Substitutions in a minibinder against a Nannocystis response regulator receiver domain

The target was a response regulator receiver domain-containing protein from Nannocystis.

Target sequence: MPTILIIEDQSEIRGITAVLLRREGYIVEEARSGEEALTFLRHSDRDPCLILVDLMMPVLGDWDVVDALRDEDRILALPVVVLSAAHPKVAPPGIAAFVRKPIDFDLLLGLVRRYCGPGAGG

Starting binder sequence: SPQAAAVRALKRRLQEQFGPDRVRERPSPDPPPAPGERAEIEVIPGFRIRVIVNERGRIVRLEPIQ

Backbone model:
Amino acid sequence: MPTILIIEDQSEIRGITAVLLRREGYIVEEARSGEEALTFLRHSDRDPCLILVDLMMPVLGDWDVVDALRDEDRILALPVVVLSAAHPKVAPPGIAAFVRKPIDFDLLLGLVRRYCGPGAGG
Amino acid sequence: SPQAAAVRALKRRLQEQFGPDRVRERPSPDPPPAPGERAEIEVIPGFRIRVIVNERGRIVRLEPIQ
């Protein structure tokens, strides 16, 4: 089954998003920070098909999570989608997509299907 | 009440995430006789959660509703 990694610090939002994607037939791994996400990626034998990053985006310099993900050669190839309420003036290169909040879940599922294929059972 | 405030705060965060037009609060279909407040939030069309809040205003459980 295709695996999605979610990086989201708000536990209720993270849990609800995970349930929504699991209902669509995906395995969802949850991380509350970039550090947790990197620990998972370094210890997992299976790469996620997609990484969702849901960060507060006050300024460009707070994209340390995205930069850290790109410092690992194996991880560099993984598609990263950033969910953002802010409109950044400059985005790090290598982001597969930006999704502006509020999130249209049908649009999010379209992106997920693009990178992960259909979920199991569906 | 602290329970209602907790539900309102969660609703606001969900509205910021998924949009105010999609996130709706609904009465619980099986209200409990015991203390504590329950609320039902439709996060997106067709996906609802039951929110269980203790008397101190902490969310103690989120239950998907089938």

All structures and binding effects described here were predicted by computer, and none was measured.

The first variant was Q17M, in the binder's first helix. Gln17 lay against target Ile13, Lys101 and Ile103, hydrogen bonded to Asp54 and Lys101, and shared a backbone hydrogen bond with Ile103. The substitution was predicted to spare affinity, and the starting design remained the running best. Met17 lost the bonds to Asp54 and Lys101 but kept the backbone bond and the packing against Ile13 and Lys101. A flexible, unbranched side chain may fit well enough to offset the missing polar contacts.

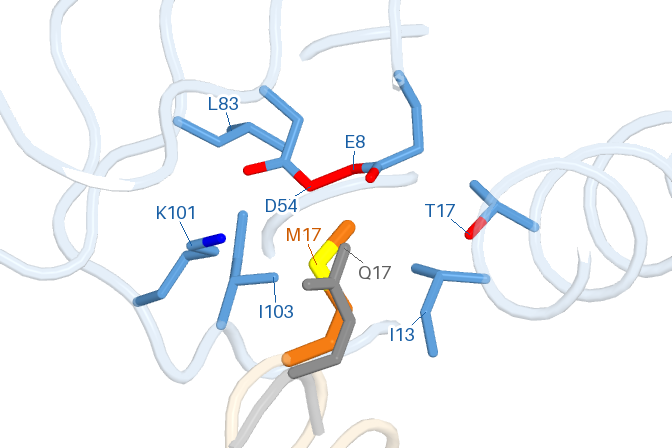
Q17M near target Ile13, Asp54, Lys101 and Ile103, with the old side chain gray, the new one orange and target residues blue. Here and below, any dashes link polar atoms that lie close in one sampled model; a bond that most other predictions lack is treated as absent in the text.

Next, Q17M was paired with F18H, replacing the neighbouring phenylalanine that rested on target Leu20. The pair amounted to a large downgrade in predicted binding. The binder could not be placed reliably, so there were no new contacts to interpret. Since Q17M alone was neutral, the likely cause was putting a smaller, more polar histidine against a hydrophobic surface.

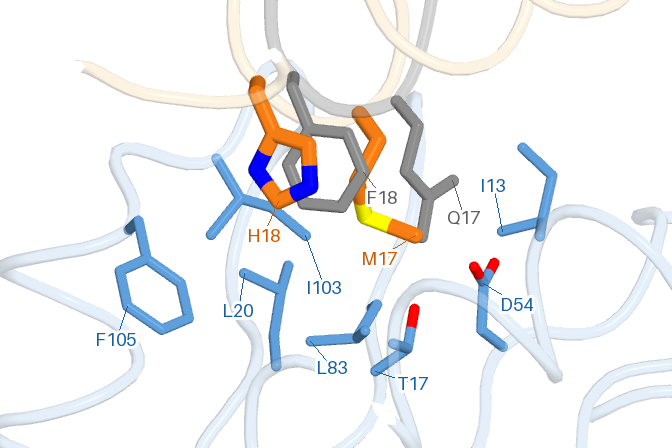
Q17M and F18H near target Ile13, Leu20, Ile103 and Phe105.

Q15F and F47V came together. Binder Gln15 only grazed target Pro102, while Phe47, on the binder's second strand, covered target Val19, Leu20 and Arg23. Against the running best, the computed outcome was negative for binding. Phe15 stayed peripheral, and Val47 no longer reached Val19, although binder Ile49 picked up that contact. Losing the broad aromatic ring may have mattered, but neither substitution was tried alone.

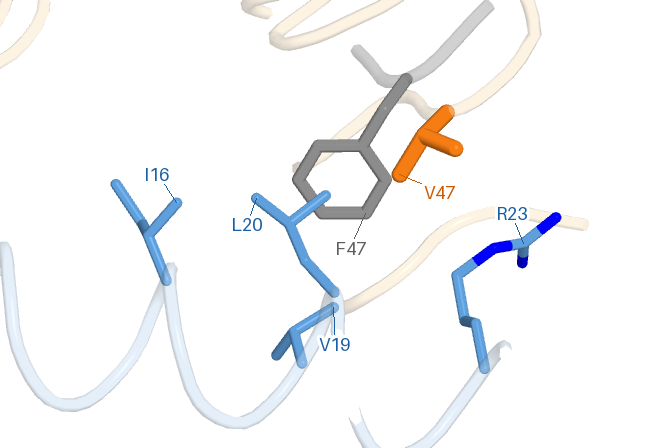
F47V beside target Ile16, Val19, Leu20 and Arg23.

Q17I replaced the glutamine that bonded to target Asp54 and Lys101. In the modelled complex, this was an affinity-reducing change. Ile17 kept the packing partners and backbone bond but lost the other hydrogen bonds. Methionine had lost those too without penalty, so shape is the better explanation: isoleucine branches close to the backbone and probably fitted this site less comfortably.

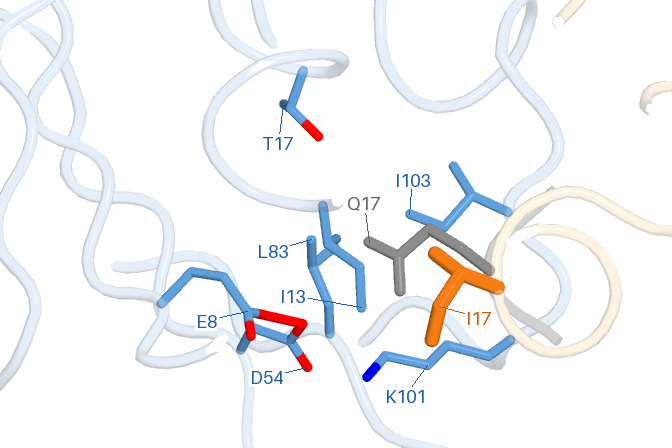
Q17I among target Ile13, Asp54, Lys101 and Ile103.

F18V changed the binder ring that touched target Leu20. After this substitution, predicted affinity was lower. No dependable arrangement of the complex emerged. Valine is hydrophobic but short, which suggests that this position needed reach as well as a nonpolar surface.

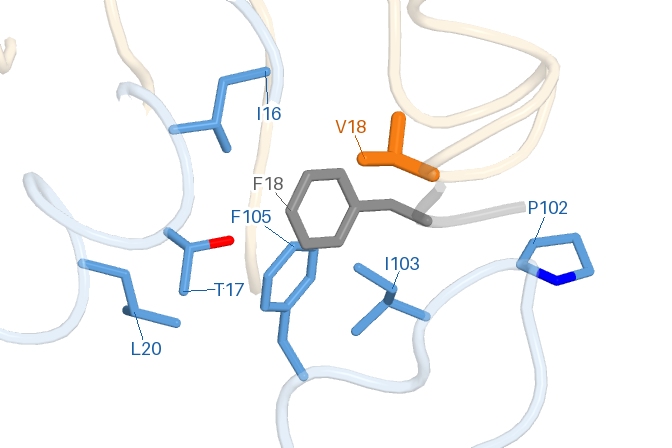
F18V with target Ile16, Leu20 and Phe105.

Another variant combined R13P and R22M. Binder Arg13, in the helix, formed a salt bridge with target Glu12, and binder Arg22, in a loop, just brushed target Asp104. Together the substitutions were predicted to compromise affinity. Pro13 touched target Ile13 but gave up the salt bridge, and Met22 found no lasting partner. Proline also tends to disrupt helices, though the blame could not be divided between the two changes.

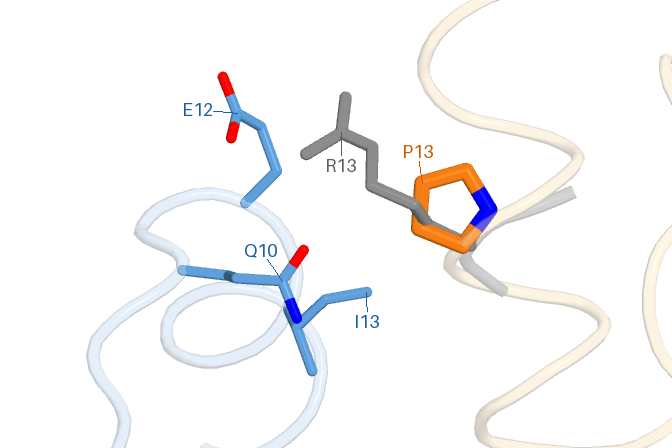
R13P beside target Gln10, Glu12 and Ile13.

E16L and P45K were then applied together. Binder Glu16 skimmed target Lys101 and Pro102, and the binder's loop residue Pro45 had no consistent contact. This was a large upgrade to predicted binding and became the running best. Leu16 remained marginal, while Lys45 met target Ser11 and Glu12, despite the like charge of target Arg14 nearby. The binder shifted, bringing its Phe18 and Arg22 onto target Phe105 and giving Arg22 a salt bridge with target Asp106, while some older packing was lost. The new seating plausibly explained the gain, but this variant did not separate the substitutions.

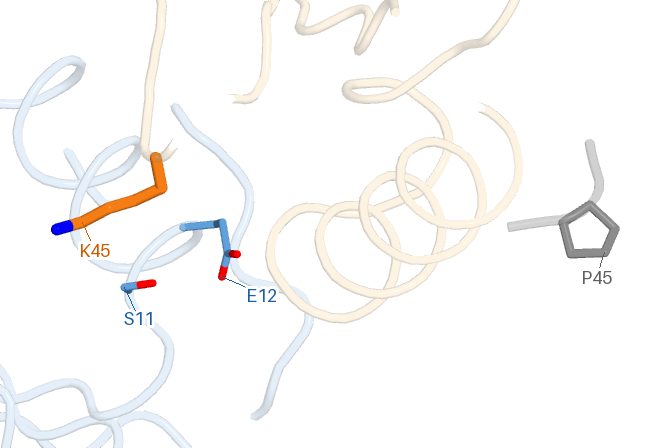
P45K near target Ser11 and Glu12, with the old binder overlaid on the new pose.

K45N exchanged the lysine now lying against target Ser11 and Glu12. Compared with the running best, the computed effect on binding was positive, and Asn45 was carried forward with Leu16. The asparagine hydrogen bonded to both target residues. Binder Ile44 also reached target Glu12, and the backbone of binder Gly57 bonded to target Arg23. A short, neutral amide probably suited this polar spot while avoiding repulsion from target Arg14.

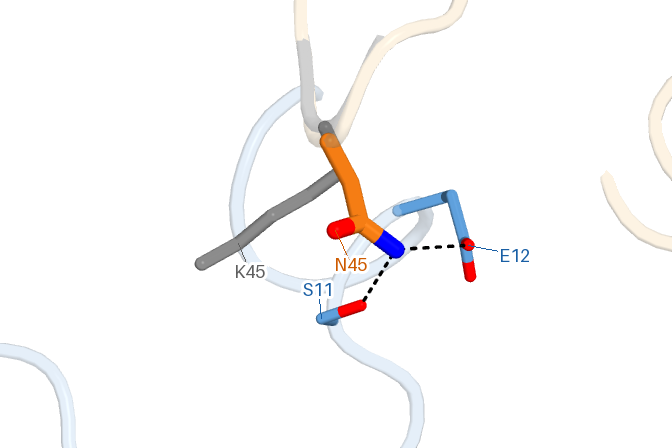
K45N beside target Ser11 and Glu12.

L16D was combined with G57E. Binder Leu16 sat at the fringe of target Lys101 and Pro102, and binder Gly57 made the backbone bond to target Arg23. The variant was modelled as a strongly affinity-reducing change. Asp16 stayed at the fringe and Glu57 lost the bond. Binder Phe18 and Arg22 left target Phe105, and Arg22 lost a salt bridge with target Asp104. Aspartate is a poor helix former, and the loop may have needed glycine's flexibility, so either could have contributed.

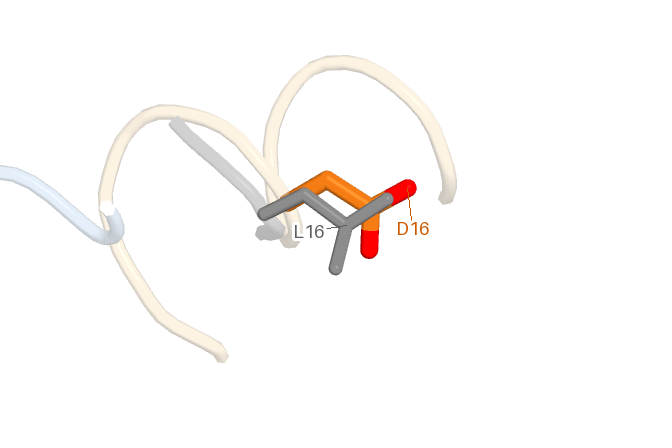
L16D on the binder, with no target residue near enough to draw.

G57D alone altered the same loop glycine bonded to target Arg23. Afterward, expected affinity was lower. Asp57 made no stable contact, and binder Ile44 lost target Glu12. Neither acidic residue tried here formed a salt bridge with the arginine, suggesting that backbone geometry mattered more than complementary charge.

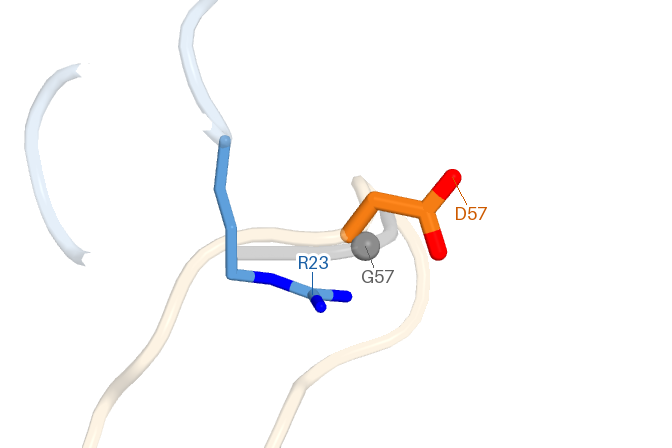
G57D near target Arg23.

P31A changed a binder loop proline that had no regular contact with the target. The substitution was predicted to boost affinity and joined the running best. Ala31 did not engage the target either, and the only contact change was that binder Leu14 left target Ile16. The contacts did not explain this gain.

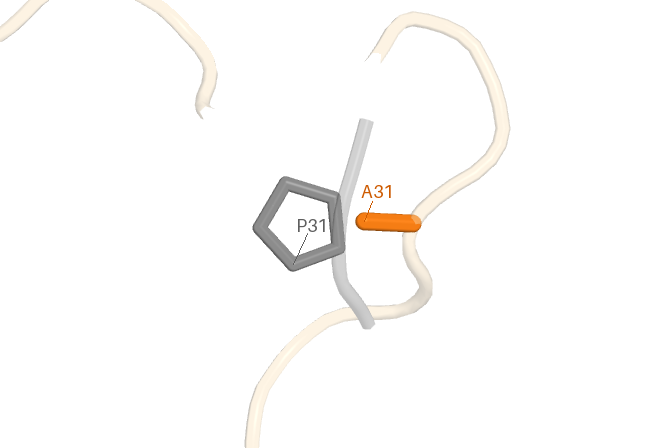
P31A in a binder loop, with no target residue within drawing range.

Q17L was paired with R22W. Binder Gln17 still bonded to target Asp54 and Lys101, while binder Arg22 bridged target Asp104 and Asp106 and leaned on Phe105. The pair was a downgrade to modelled binding. Leu17 kept Lys101 packing and the backbone bond to target Ile103, but lost its other hydrogen bonds and target Ile13. Trp22 lay against target Leu20 and Phe105 without the salt bridges. Added hydrophobic contact apparently did not repay the combined losses.

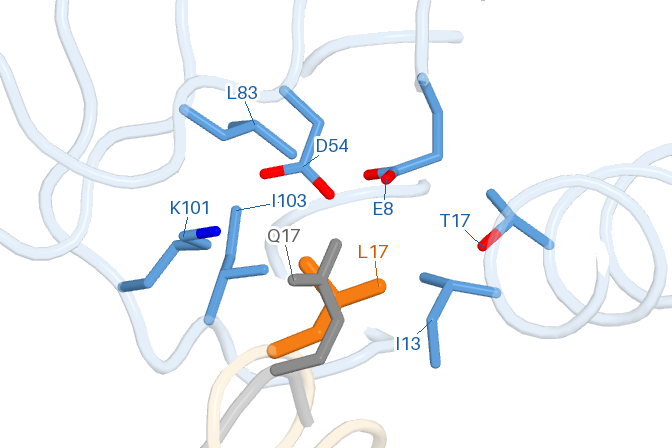
Q17L among target Ile13, Asp54, Lys101 and Ile103.

R13Y replaced the arginine that now hydrogen bonded to target Gln10 as well as pairing with Glu12. Relative to the running best, the computed outcome was strongly negative for binding. Tyr13 made neither interaction and hardly reached target Ile13. As with the earlier proline variant, the result was consistent with a need for a long, positively charged side chain here.

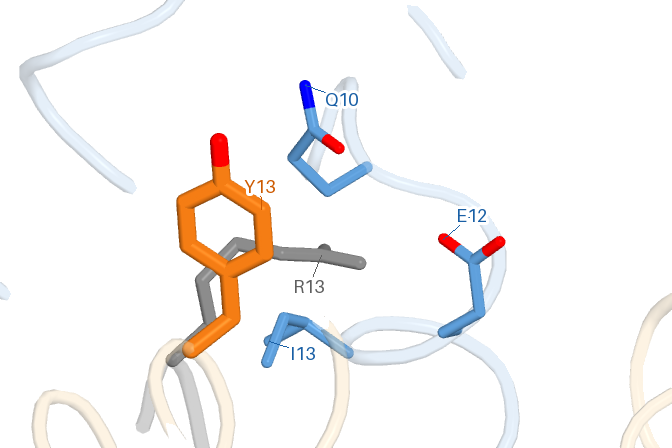
R13Y beside target Gln10, Glu12 and Ile13.

N45P restored the original proline in place of the asparagine bonded to target Ser11 and Glu12. After this change, predicted affinity was far lower. Pro45 had no persistent partner and the binder shifted, losing the Phe18 and Arg22 contacts with target Phe105 and the salt bridge to target Asp106. Because binder Leu16 was still present, this pointed to position 45 as the likely main support for the seating gained earlier.

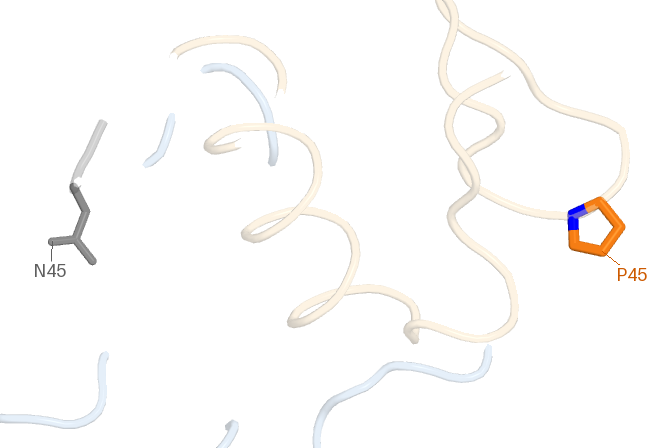
N45P with the old binder overlaid on the new pose and no target residue close enough to show.

F18W enlarged the binder ring nestled against target Ile16, Leu20 and Phe105. The substitution was predicted to compromise affinity severely. Trp18 kept Leu20 and Phe105 and reached target Thr17, Ile103 and Leu108, but left Ile16. The wider contact did not explain the loss. Taken with the histidine and valine variants, it suggested a site closely matched to phenylalanine's size and character.

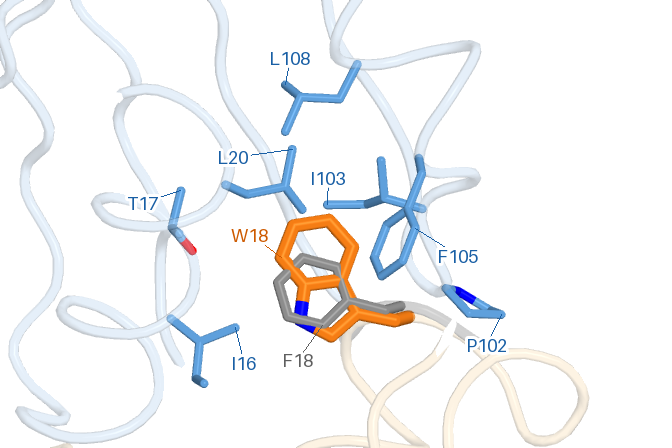
F18W among target Ile16, Thr17, Leu20, Ile103, Phe105 and Leu108.

R22N shortened the binder residue that paired with target Asp104 and Asp106 and touched Phe105. It came out as a neutral substitution for predicted binding, and the running best kept arginine. Asn22 still touched Phe105 and hydrogen bonded to its backbone, which may have compensated for the lost salt bridges.

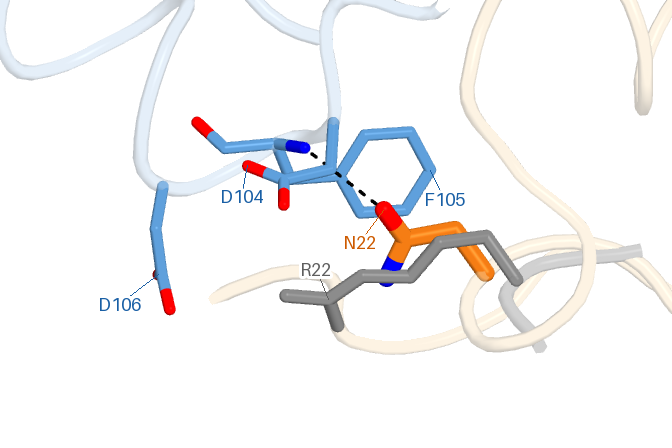
R22N beside target Asp104, Phe105 and Asp106.

The best design overall carried E16L, P31A and P45N relative to the start. Its predicted binding was far better than that of the starting design, and its interface was modelled with confidence.

Final binder sequence: SPQAAAVRALKRRLQLQFGPDRVRERPSPDAPPAPGERAEIEVINGFRIRVIVNERGRIVRLEPIQ

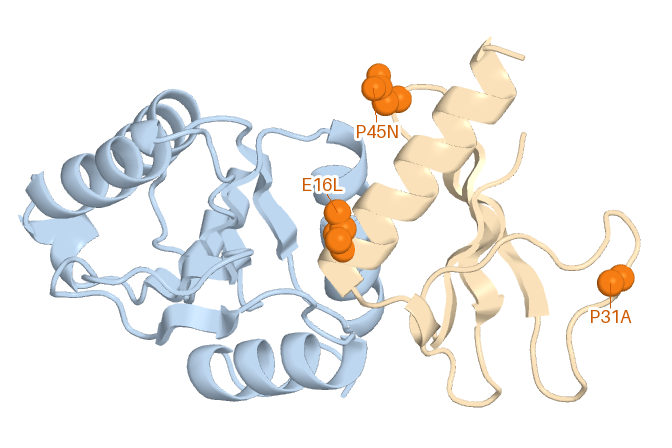
The whole final complex, with the target pale blue, the binder pale orange and side chains that differ from the start shown as orange spheres.

For this target, the predictions favor a binder that covers the hydrophobic surface formed by target Ile13, Ile16, Leu20 and Phe105 and secures its edges with polar contacts. Binder Phe18 was the preferred fit on that surface, accompanied by Leu14, Ile44, Ile49, Ile59 and Leu62. Around target Gln10, Ser11 and Glu12, they favor arginine at binder position 13 and a small, neutral hydrogen-bonding residue, asparagine, at 45. Binder position 17 suited unbranched glutamine or methionine, and 22 accepted arginine or asparagine. Glycine at binder position 57 preserved the backbone bond to target Arg23, and alanine at 31 helped for reasons the contacts did not reveal.

On the binder, the predictions argue against proline at 45, tyrosine at 13, isoleucine at 17, a smaller or larger residue at 18, and acidic residues at 57. Proline at 13, aspartate at 16, leucine at 17, tryptophan at 22 and valine at 47 also deserve caution, although each was seen only alongside another substitution.